The starting design was an 81-residue minibinder that laid its second strand alongside a strand of the target, a Stage 0 sporulation protein A homolog from a Clostridiales bacterium.

Target sequence: MIQEICVIDDNGADLIVDIRKAFMEKQEKIKLTLKNTKQLEDVLDMIPNLIIINEDKLEINIYDMVKQIRNDDNNSITPIIVVSSNSSKRHAIDVMKEMVQYYIRRPFESEYVYYLIKNFLELLQINRRISPLTGLPRKCTNTSRNKKENIKKRKISECYI

Starting binder: MEEEELEEDLREILKLDGGSIKFIYKEYSPEDDRRALRIAKRLNKLDEGDDINVDIEFEFDKKGRLVKFEVEIKVVDDEED

Structure prediction before any mutation:
């Protein structure tokens, strides 16, 4: 099973490196989607299973970002993990008050972060078997949510190395 | 030399007119891995105004090796008519 994580990182791709390192040799395939703050609306349209935000160099403050996510009806309970180099204990507490599930300070142990994310994804798997509406069991269908954009021009090429 | 190859890859990606390019790696190469991350860093910070939206996706195998890197260039919403 592929674990799918949405990463918001305005400082390039630093968080991709961190998450990959945490999953190194853990016998799990992962899929990471990289977004920036300007793409927040796209993130909300994805309705991701887990959002991990790099607070370092974030173009808006973390509180405004979390509020925008929570104000979206489809993402009001989407799990959020914040990763930050800010060492202030007060700041960490204040971020956790905003319905952020975990706040991870750098530097961190890669294995600890792996289990933190893995345990959360496991919990999400349990919850996915329950309908978002009322906790009813999910139907066994290929019902996709219609969140696809209408992209009319595509040029597709593949490189094999 | 590696910087020149990076710039060429970026140029080819940015020539896309509303499409995607997918790199599928059959054998792991640290250079390919590093290049994909550098391309992603450059594209994620790209500020070509409001007309272009870049979707970036990585897939890693069970050993943490990069097996797919996908970039999609979307022309942002020309709908208004």
């Amino acid at each position: 099973m592929i674990q799918e994580i949405c990463v918001i990182d305005d400082n390039g791709a630093d968080l991709i490196v961190d998450i990959r390192k945490a999953f190194m040799e853990k016998q799990e395939k992962i899929k990471l989607t990289l977004k920036n703050t300007k793409q927040l609306e796209d993130v909300l349209d994805m309705i991701p299973n887990l959002i991990i935000i790099n607070e370092d160099k974030l173009e808006i403050n973390i509180y405004d970002m979390v509020k925008q996510i929570r104000n979206d009806d489809n993402n009001s309970i989407t799990p959020i993990i914040v990763v930050s180099s800010n060492s202030s204990k007060r700041h960490a507490i204040d971020v956790m008050k905003e319905m952020v599930q975990y706040y991870i300070r750098r530097p961190f142990e890669s294995e600890y972060v792996y289990y933190l994310i893995k345990n959360f994804l496991e919990l999400l798997q349990i919850n996915r078997r329950i309908s978002p509406l009322t906790g009813l069991p999910r139907k066994c269908t290929n019902t996709s949510r219609n969140k696809k954009e209408n992209i009319k021009k595509r040029k597709i090429s593949e490189c094999y190395i | 030399m590696e910087e020149e190859e990076l710039e060429e890859d970026l140029r080819e990606i940015l020539k896309l007119d509303g499409g995607s390019i997918k790199f599928i790696y059959k054998e792991y190469s640290p250079e390919d891995d590093r290049r994909a991350l550098r391309i992603a860093k450059r594209l994620n910070k790209l500020d070509e105004g409001d007309d272009i939206n870049v979707d970036i996706e990585f897939e890693f195998d069970k050993k943490g090796r990069l097996v797919k890197f996908e970039v999609e260039i979307k022309v942002v919403d020309d709908e208004e008519d």

The binder's Ile56, Phe58 and Phe60 paired through their backbones with target Leu34, Leu32 and Ile30, while its second helix lay across target Gly12, Ile16, Val17 and Arg20. All structures and binding effects here were computed, not measured. Each round modified the best design so far, called the reference.

## Round 1: Lys26 and Asp33

The first variant combined p.Lys26Leu and p.Asp33Glu. The loop lysine had rested on target Tyr160, and the helical aspartate formed a salt bridge with target Arg20. The resulting binder was predicted to grip less firmly than the reference. Glu33 kept the bridge and Leu26 met target Ile161, but the binder shifted, losing contacts with target Leu32 and Gln27, which may explain the cost.

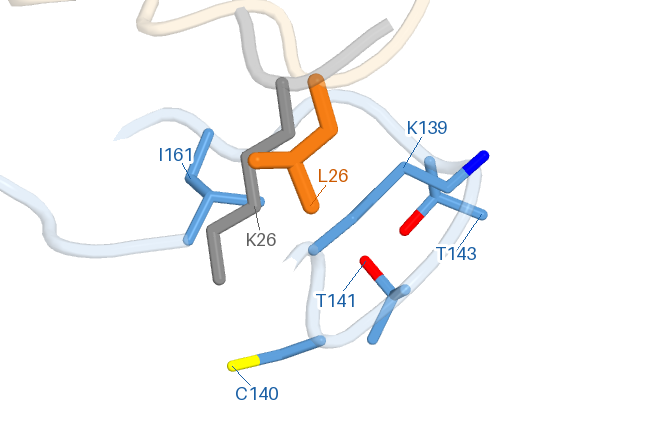
The p.Lys26Leu site near target Thr141 and Ile161, with the old side chain gray, the new one orange and target residues blue. Dashes in these pictures mark polar contacts in a single prediction; only those that persist from model to model count as bonds in the text.

## Round 2: Phe60 and Gly64

Next came p.Phe60Met and p.Gly64Ala. The ring had lain against target Arg20, Ile30 and Leu32, and the loop glycine's backbone hydrogen-bonded to that arginine. Calculations indicated that the pair strongly disfavored complex formation. No reliable binding arrangement emerged; lost aromatic packing or a strained loop could be responsible.

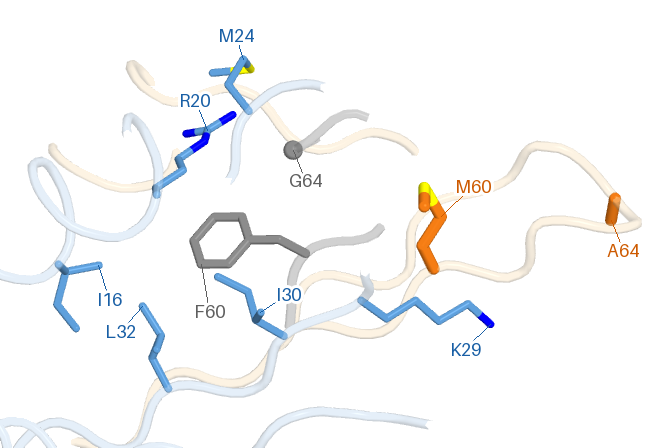
Substitutions p.Phe60Met and p.Gly64Ala overlaid on the earlier pose, near target Arg20, Ile30 and Leu32.

## Round 3: Gly19 and Ile21

The substitutions p.Gly19Met and p.Ile21Phe enlarged two first-strand residues with no consistent target contact. For predicted binding, they were very harmful. The binder moved, but neither new side chain engaged the target, so the contacts left the loss unexplained.

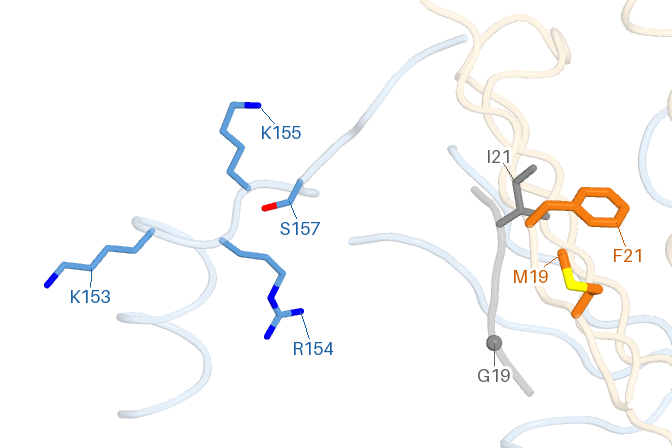
Substitutions p.Gly19Met and p.Ile21Phe near target Arg154, Lys155 and Ser157.

## Round 4: Ile21 and Ile56

Here p.Ile21Val shortened a residue without lasting target contact, and p.Ile56Val shortened one nestled against target Leu34. Computed affinity fell relative to the reference. The pose changed, though Val56 kept both backbone pairing and side-chain contact. With one carbon fewer, it probably fitted less snugly.

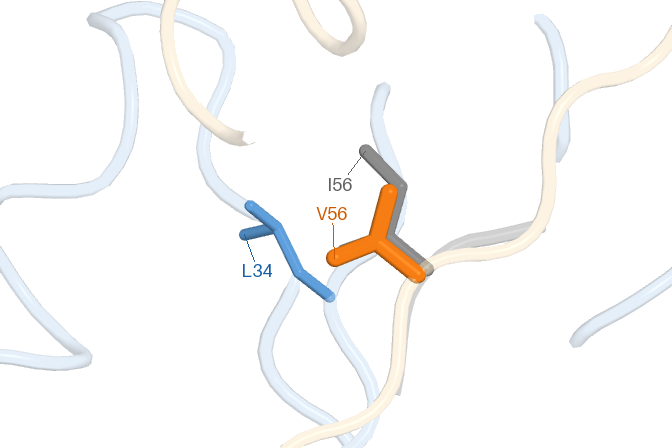
The p.Ile56Val site beside target Leu34.

## Round 5: Asp47 and Arg65

This round paired p.Asp47Ser, at a helical residue salt-bridged to target Lys38, with p.Arg65His, at a loop residue grazing target Arg20. With both in the binder, predicted affinity rose, and this became the reference.

Ser47 only brushed target Asn36, Lys38 and Gln39, and His65 remained peripheral. As the binder resettled, its Lys45 left the target and its Glu48 reached target Asn36, close to the target's acidic Asp10 and Glu59. These contacts offered no clear explanation for the gain.

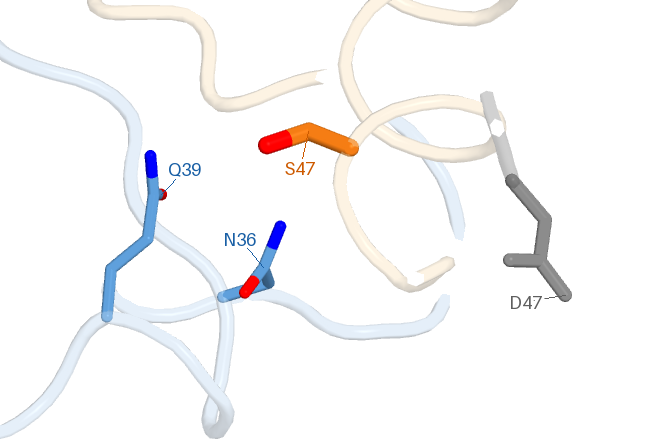
The p.Asp47Ser site near target Asn36 and Gln39.

## Round 6: Ala40 and His65

The substitutions p.Ala40Met and p.His65Trp enlarged residues lightly touching target Leu34 and Arg20, respectively. They yielded a binder expected to grip far less firmly. It could not be placed reliably, perhaps because one or both sites lacked room.

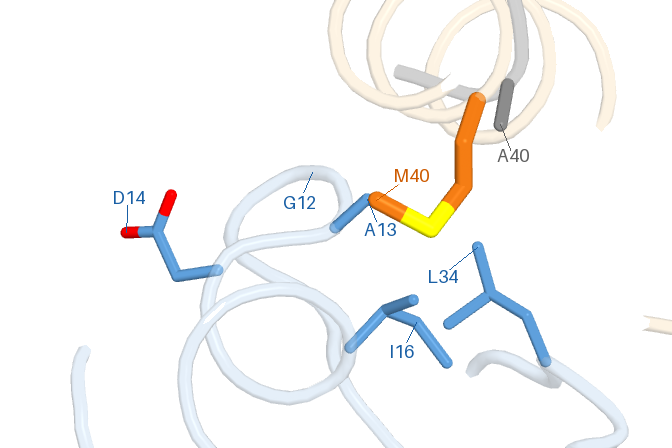
Substitution p.Ala40Met overlaid on the earlier pose, near target Ala13, Ile16 and Leu34.

## Round 7: Tyr28 and Phe60

Next, p.Tyr28Leu replaced a loop residue skimming target Arg20, and p.Phe60Tyr added a hydroxyl to the ring among target Ile16, Arg20, Ile30 and Leu32. Calculations indicated that this disfavored complex formation. Leu28 made no lasting contact, and Tyr60 lost target Ile16 as the binder shifted. A polar hydroxyl may suit this largely hydrophobic patch poorly.

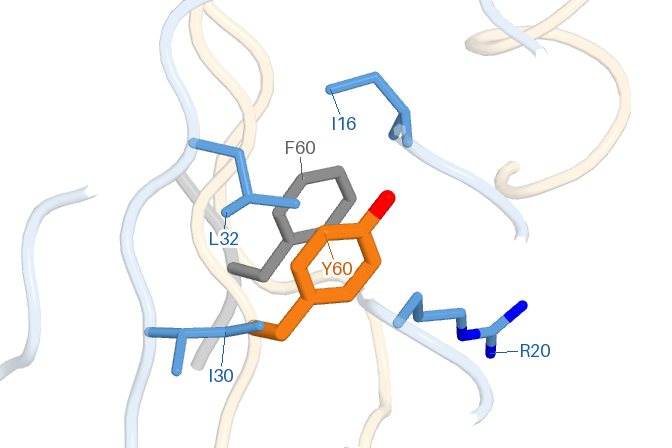
The p.Phe60Tyr site among target Ile16, Arg20, Ile30 and Leu32.

## Round 8: Glu57 and Lys74

This variant carried p.Glu57His and p.Lys74Asn. The glutamate had formed a salt bridge with target Lys31, and the lysine with target Asp42, near target Lys35. For modelled binding, the pair was harmful. His57 hydrogen-bonded to target Thr33, while Asn74 merely grazed target Asn142 and Thr143, probably a poor exchange for the charge pairs.

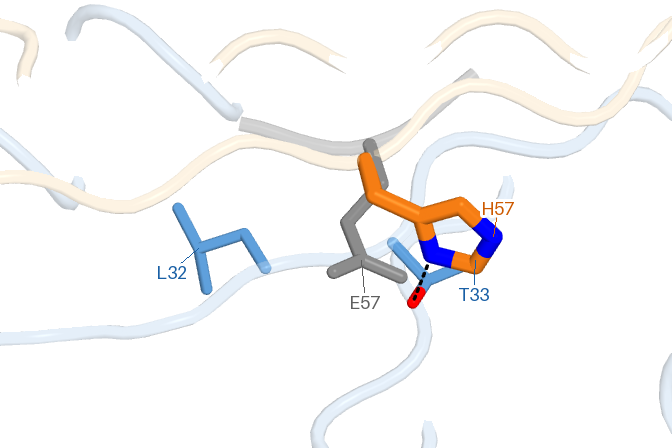
The p.Glu57His site beside target Leu32 and Thr33.

## Round 9: Asp33 and Ile56

Now p.Asp33Glu and p.Ile56Val came together, at residues contacting target Arg20 and Leu34, respectively. Predicted affinity fell. Both contacts survived, and binder Tyr28 gained a hydrogen bond to target Arg20. The cost may have come from looser packing or a more flexible salt bridge.

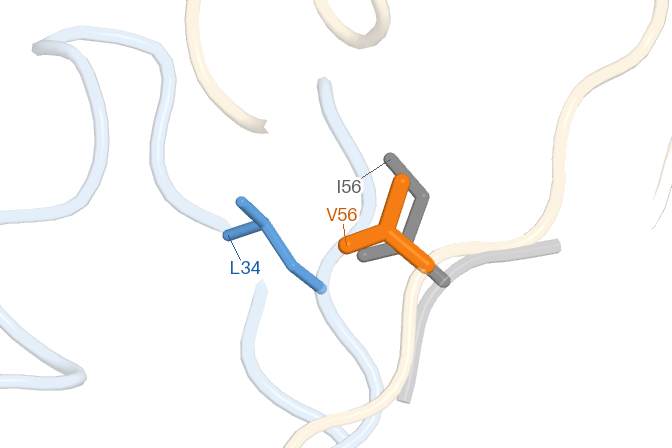
Substitution p.Ile56Val next to target Leu34.

## Round 10: Lys62 and Gly64

One loop received p.Lys62Leu and p.Gly64Met. The lysine had lain against target Gln27 and Glu28, pairing backbones with the former, while the glycine bonded to target Arg20. With these in place, computed affinity dropped sharply, leaving no trustworthy pose. The loop may need a backbone shape that glycine adopts most easily.

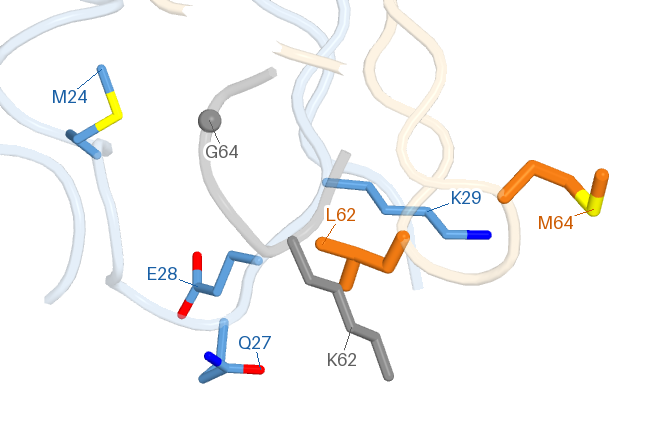
Substitutions p.Lys62Leu and p.Gly64Met overlaid on the earlier pose, near target Met24, Gln27 and Glu28.

## Round 11: Tyr28 and Gly64

The substitutions p.Tyr28Asp and p.Gly64Gln changed the tyrosine brushing target Arg20 and the glycine hydrogen-bonded to it. This binder was predicted to grip much less firmly. Asp28 found no stable partner. Gln64 kept the backbone bond and reached target Phe23, Met24 and Glu28, but binder Lys62 lost its bond to target Gln27. Displacing the loop may have outweighed the added contacts.

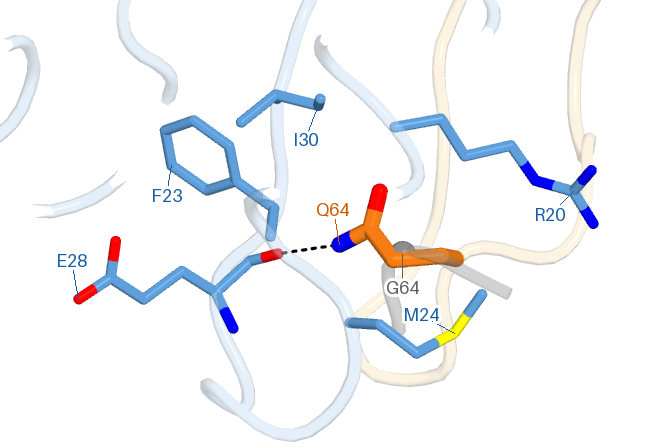
The p.Gly64Gln site among target Arg20, Phe23, Met24 and Glu28.

## Round 12: Glu48 and Glu57

Here p.Glu48Met replaced the glutamate beside target Asn36, Asp10 and Glu59, and p.Glu57Ile replaced the one salt-bridged to target Lys31. Calculations indicated that the pair was roughly neutral toward complex formation, so the reference stayed. Met48 settled against target Asp10, Asn36, Lys38 and Glu59, while Ile57 touched target Lys31 without the bridge. Relief of repulsion at one site may have balanced lost attraction at the other.

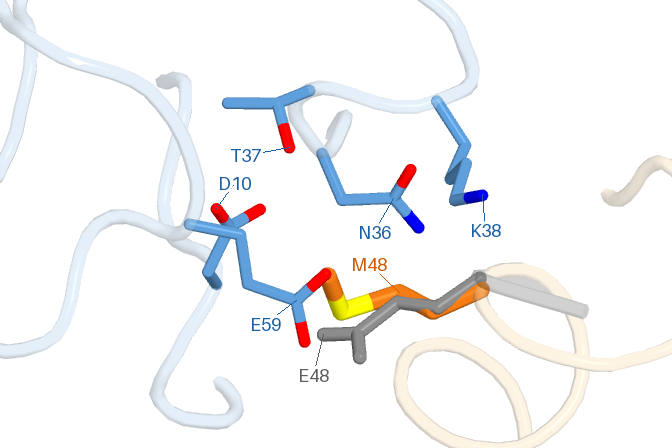
The p.Glu48Met site among target Asp10, Asn36, Lys38 and Glu59.

## Round 13: Gly49 and Phe60

Next came p.Gly49Thr, where the loop backbone had bonded to target Lys38, and p.Phe60Trp, at the ring contacting target Ile16, Arg20, Ile30 and Leu32. For predicted binding, this was severely harmful. Thr49 lost the hydrogen bond. Trp60 kept its neighbors, but the binder shifted and shed contacts elsewhere, possibly to accommodate the larger ring.

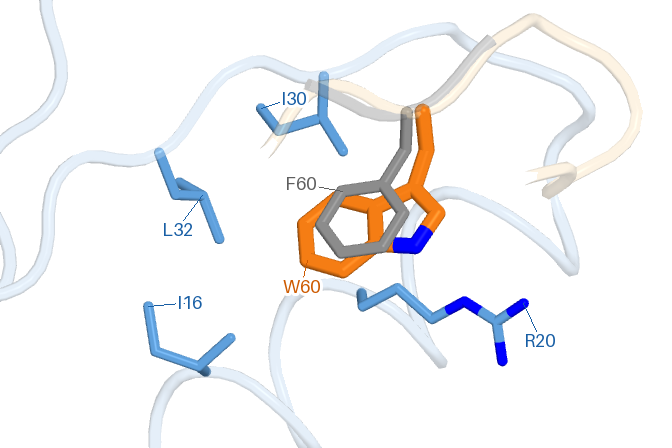
The p.Phe60Trp site among target Ile16, Arg20, Ile30 and Leu32.

## Round 14: Leu37 and Glu48

The second helix received p.Leu37Phe and p.Glu48Met. The leucine had covered target Ile16 and Val17, and the glutamate touched target Asn36 near the two acids. Computed affinity rose, making this the reference. In an adjusted pose, Phe37 contacted only target Val17, and Met48 again lay against target Asp10, Asn36, Lys38 and Glu59. Replacing repulsion with packing, this time with binder Glu57 intact, plausibly helped, although neither substitution was tested alone.

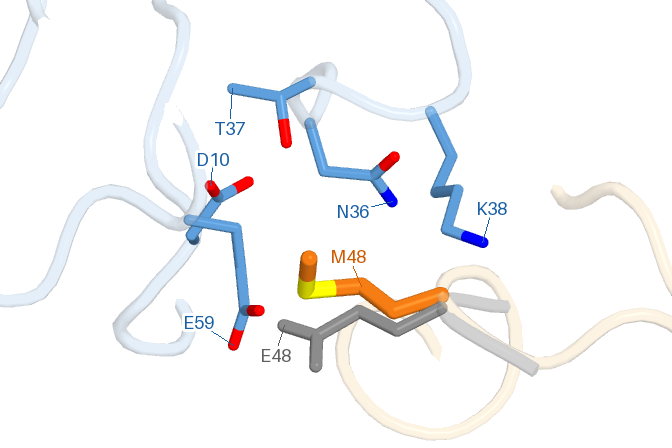
Substitution p.Glu48Met near target Asp10, Asn36, Lys38 and Glu59.

## Round 15: Ile21 and Asp55

This round combined p.Ile21Val and p.Asp55Thr. The isoleucine now touched target Ser157, and the aspartate bridged to target Lys35 while sitting near target Asp42. With both introduced, predicted affinity held about level, and the reference was retained. Val21 lost its contact, while Thr55 leaned on target Lys35 and hydrogen-bonded to it. Removing the charge probably gave up an attraction and a repulsion together.

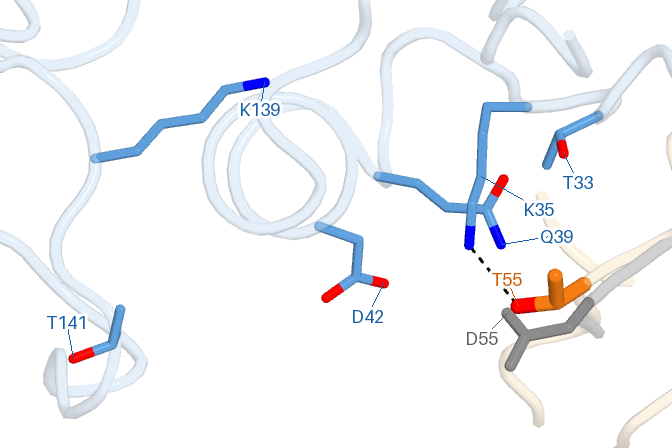
The p.Asp55Thr site near target Lys35, Gln39 and Asp42.

## Round 16: Ser20 and Ile56

Here p.Ser20Ala altered a residue grazing target Ser157 and Cys159, and p.Ile56Val trimmed the one against target Leu34. They yielded a binder expected to grip less firmly. The pose moved, Ala20 had no persistent contact, and Val56 kept its partner. All three variants containing Val56 had fared worse, suggesting that isoleucine's extra carbon mattered.

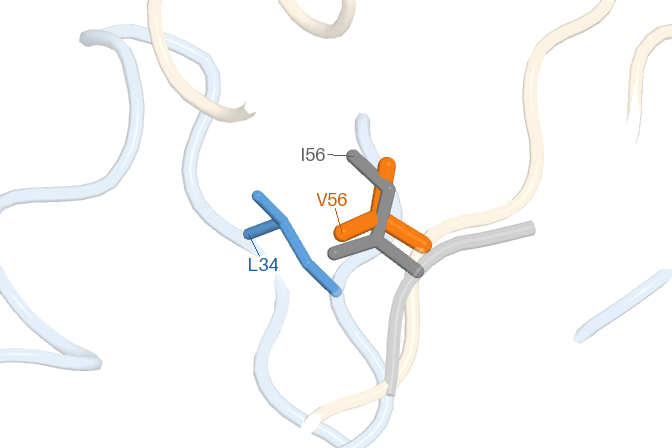
Substitution p.Ile56Val alongside target Leu34.

## The resulting design

The best design came from round 14 and carried p.Leu37Phe, p.Asp47Ser, p.Glu48Met and p.Arg65His. It was predicted to bind far better than the start, with a confidently modelled interface.

Final binder: MEEEELEEDLREILKLDGGSIKFIYKEYSPEDDRRAFRIAKRLNKLSMGDDINVDIEFEFDKKGHLVKFEVEIKVVDDEED

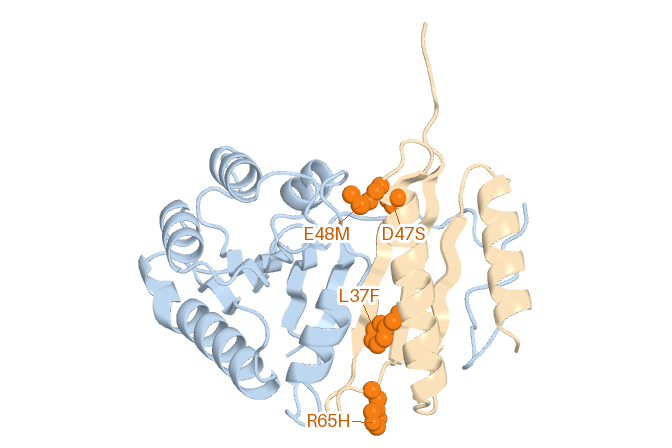
The final complex, with the target pale blue, the binder pale orange and side chains differing from the start as orange spheres.

The predictions favored a binder strand paired with target Ile30 through Leu34, presenting hydrophobic Ile56, Phe58 and Phe60, followed by a loop with glycine at 64. They favored keeping the acidic Asp33 and Glu57 opposite target Arg20 and Lys31, whereas binder position 55 appeared to accept a neutral polar residue. Binder Asn44 and Asn53 supplied hydrogen bonds but, like Phe58, were never varied. Along the binder's helix, the preferred combination was an aromatic Phe37, a small Ser47 and an uncharged Met48 beside the target's acids.

Because substitutions always came in pairs, these single-position preferences remain inferences. On that basis, the predictions argued against shortening the binder's Ile56, replacing its Phe60 or Gly64, or adding bulk at its positions 19 and 21, 40 and 65, or 49.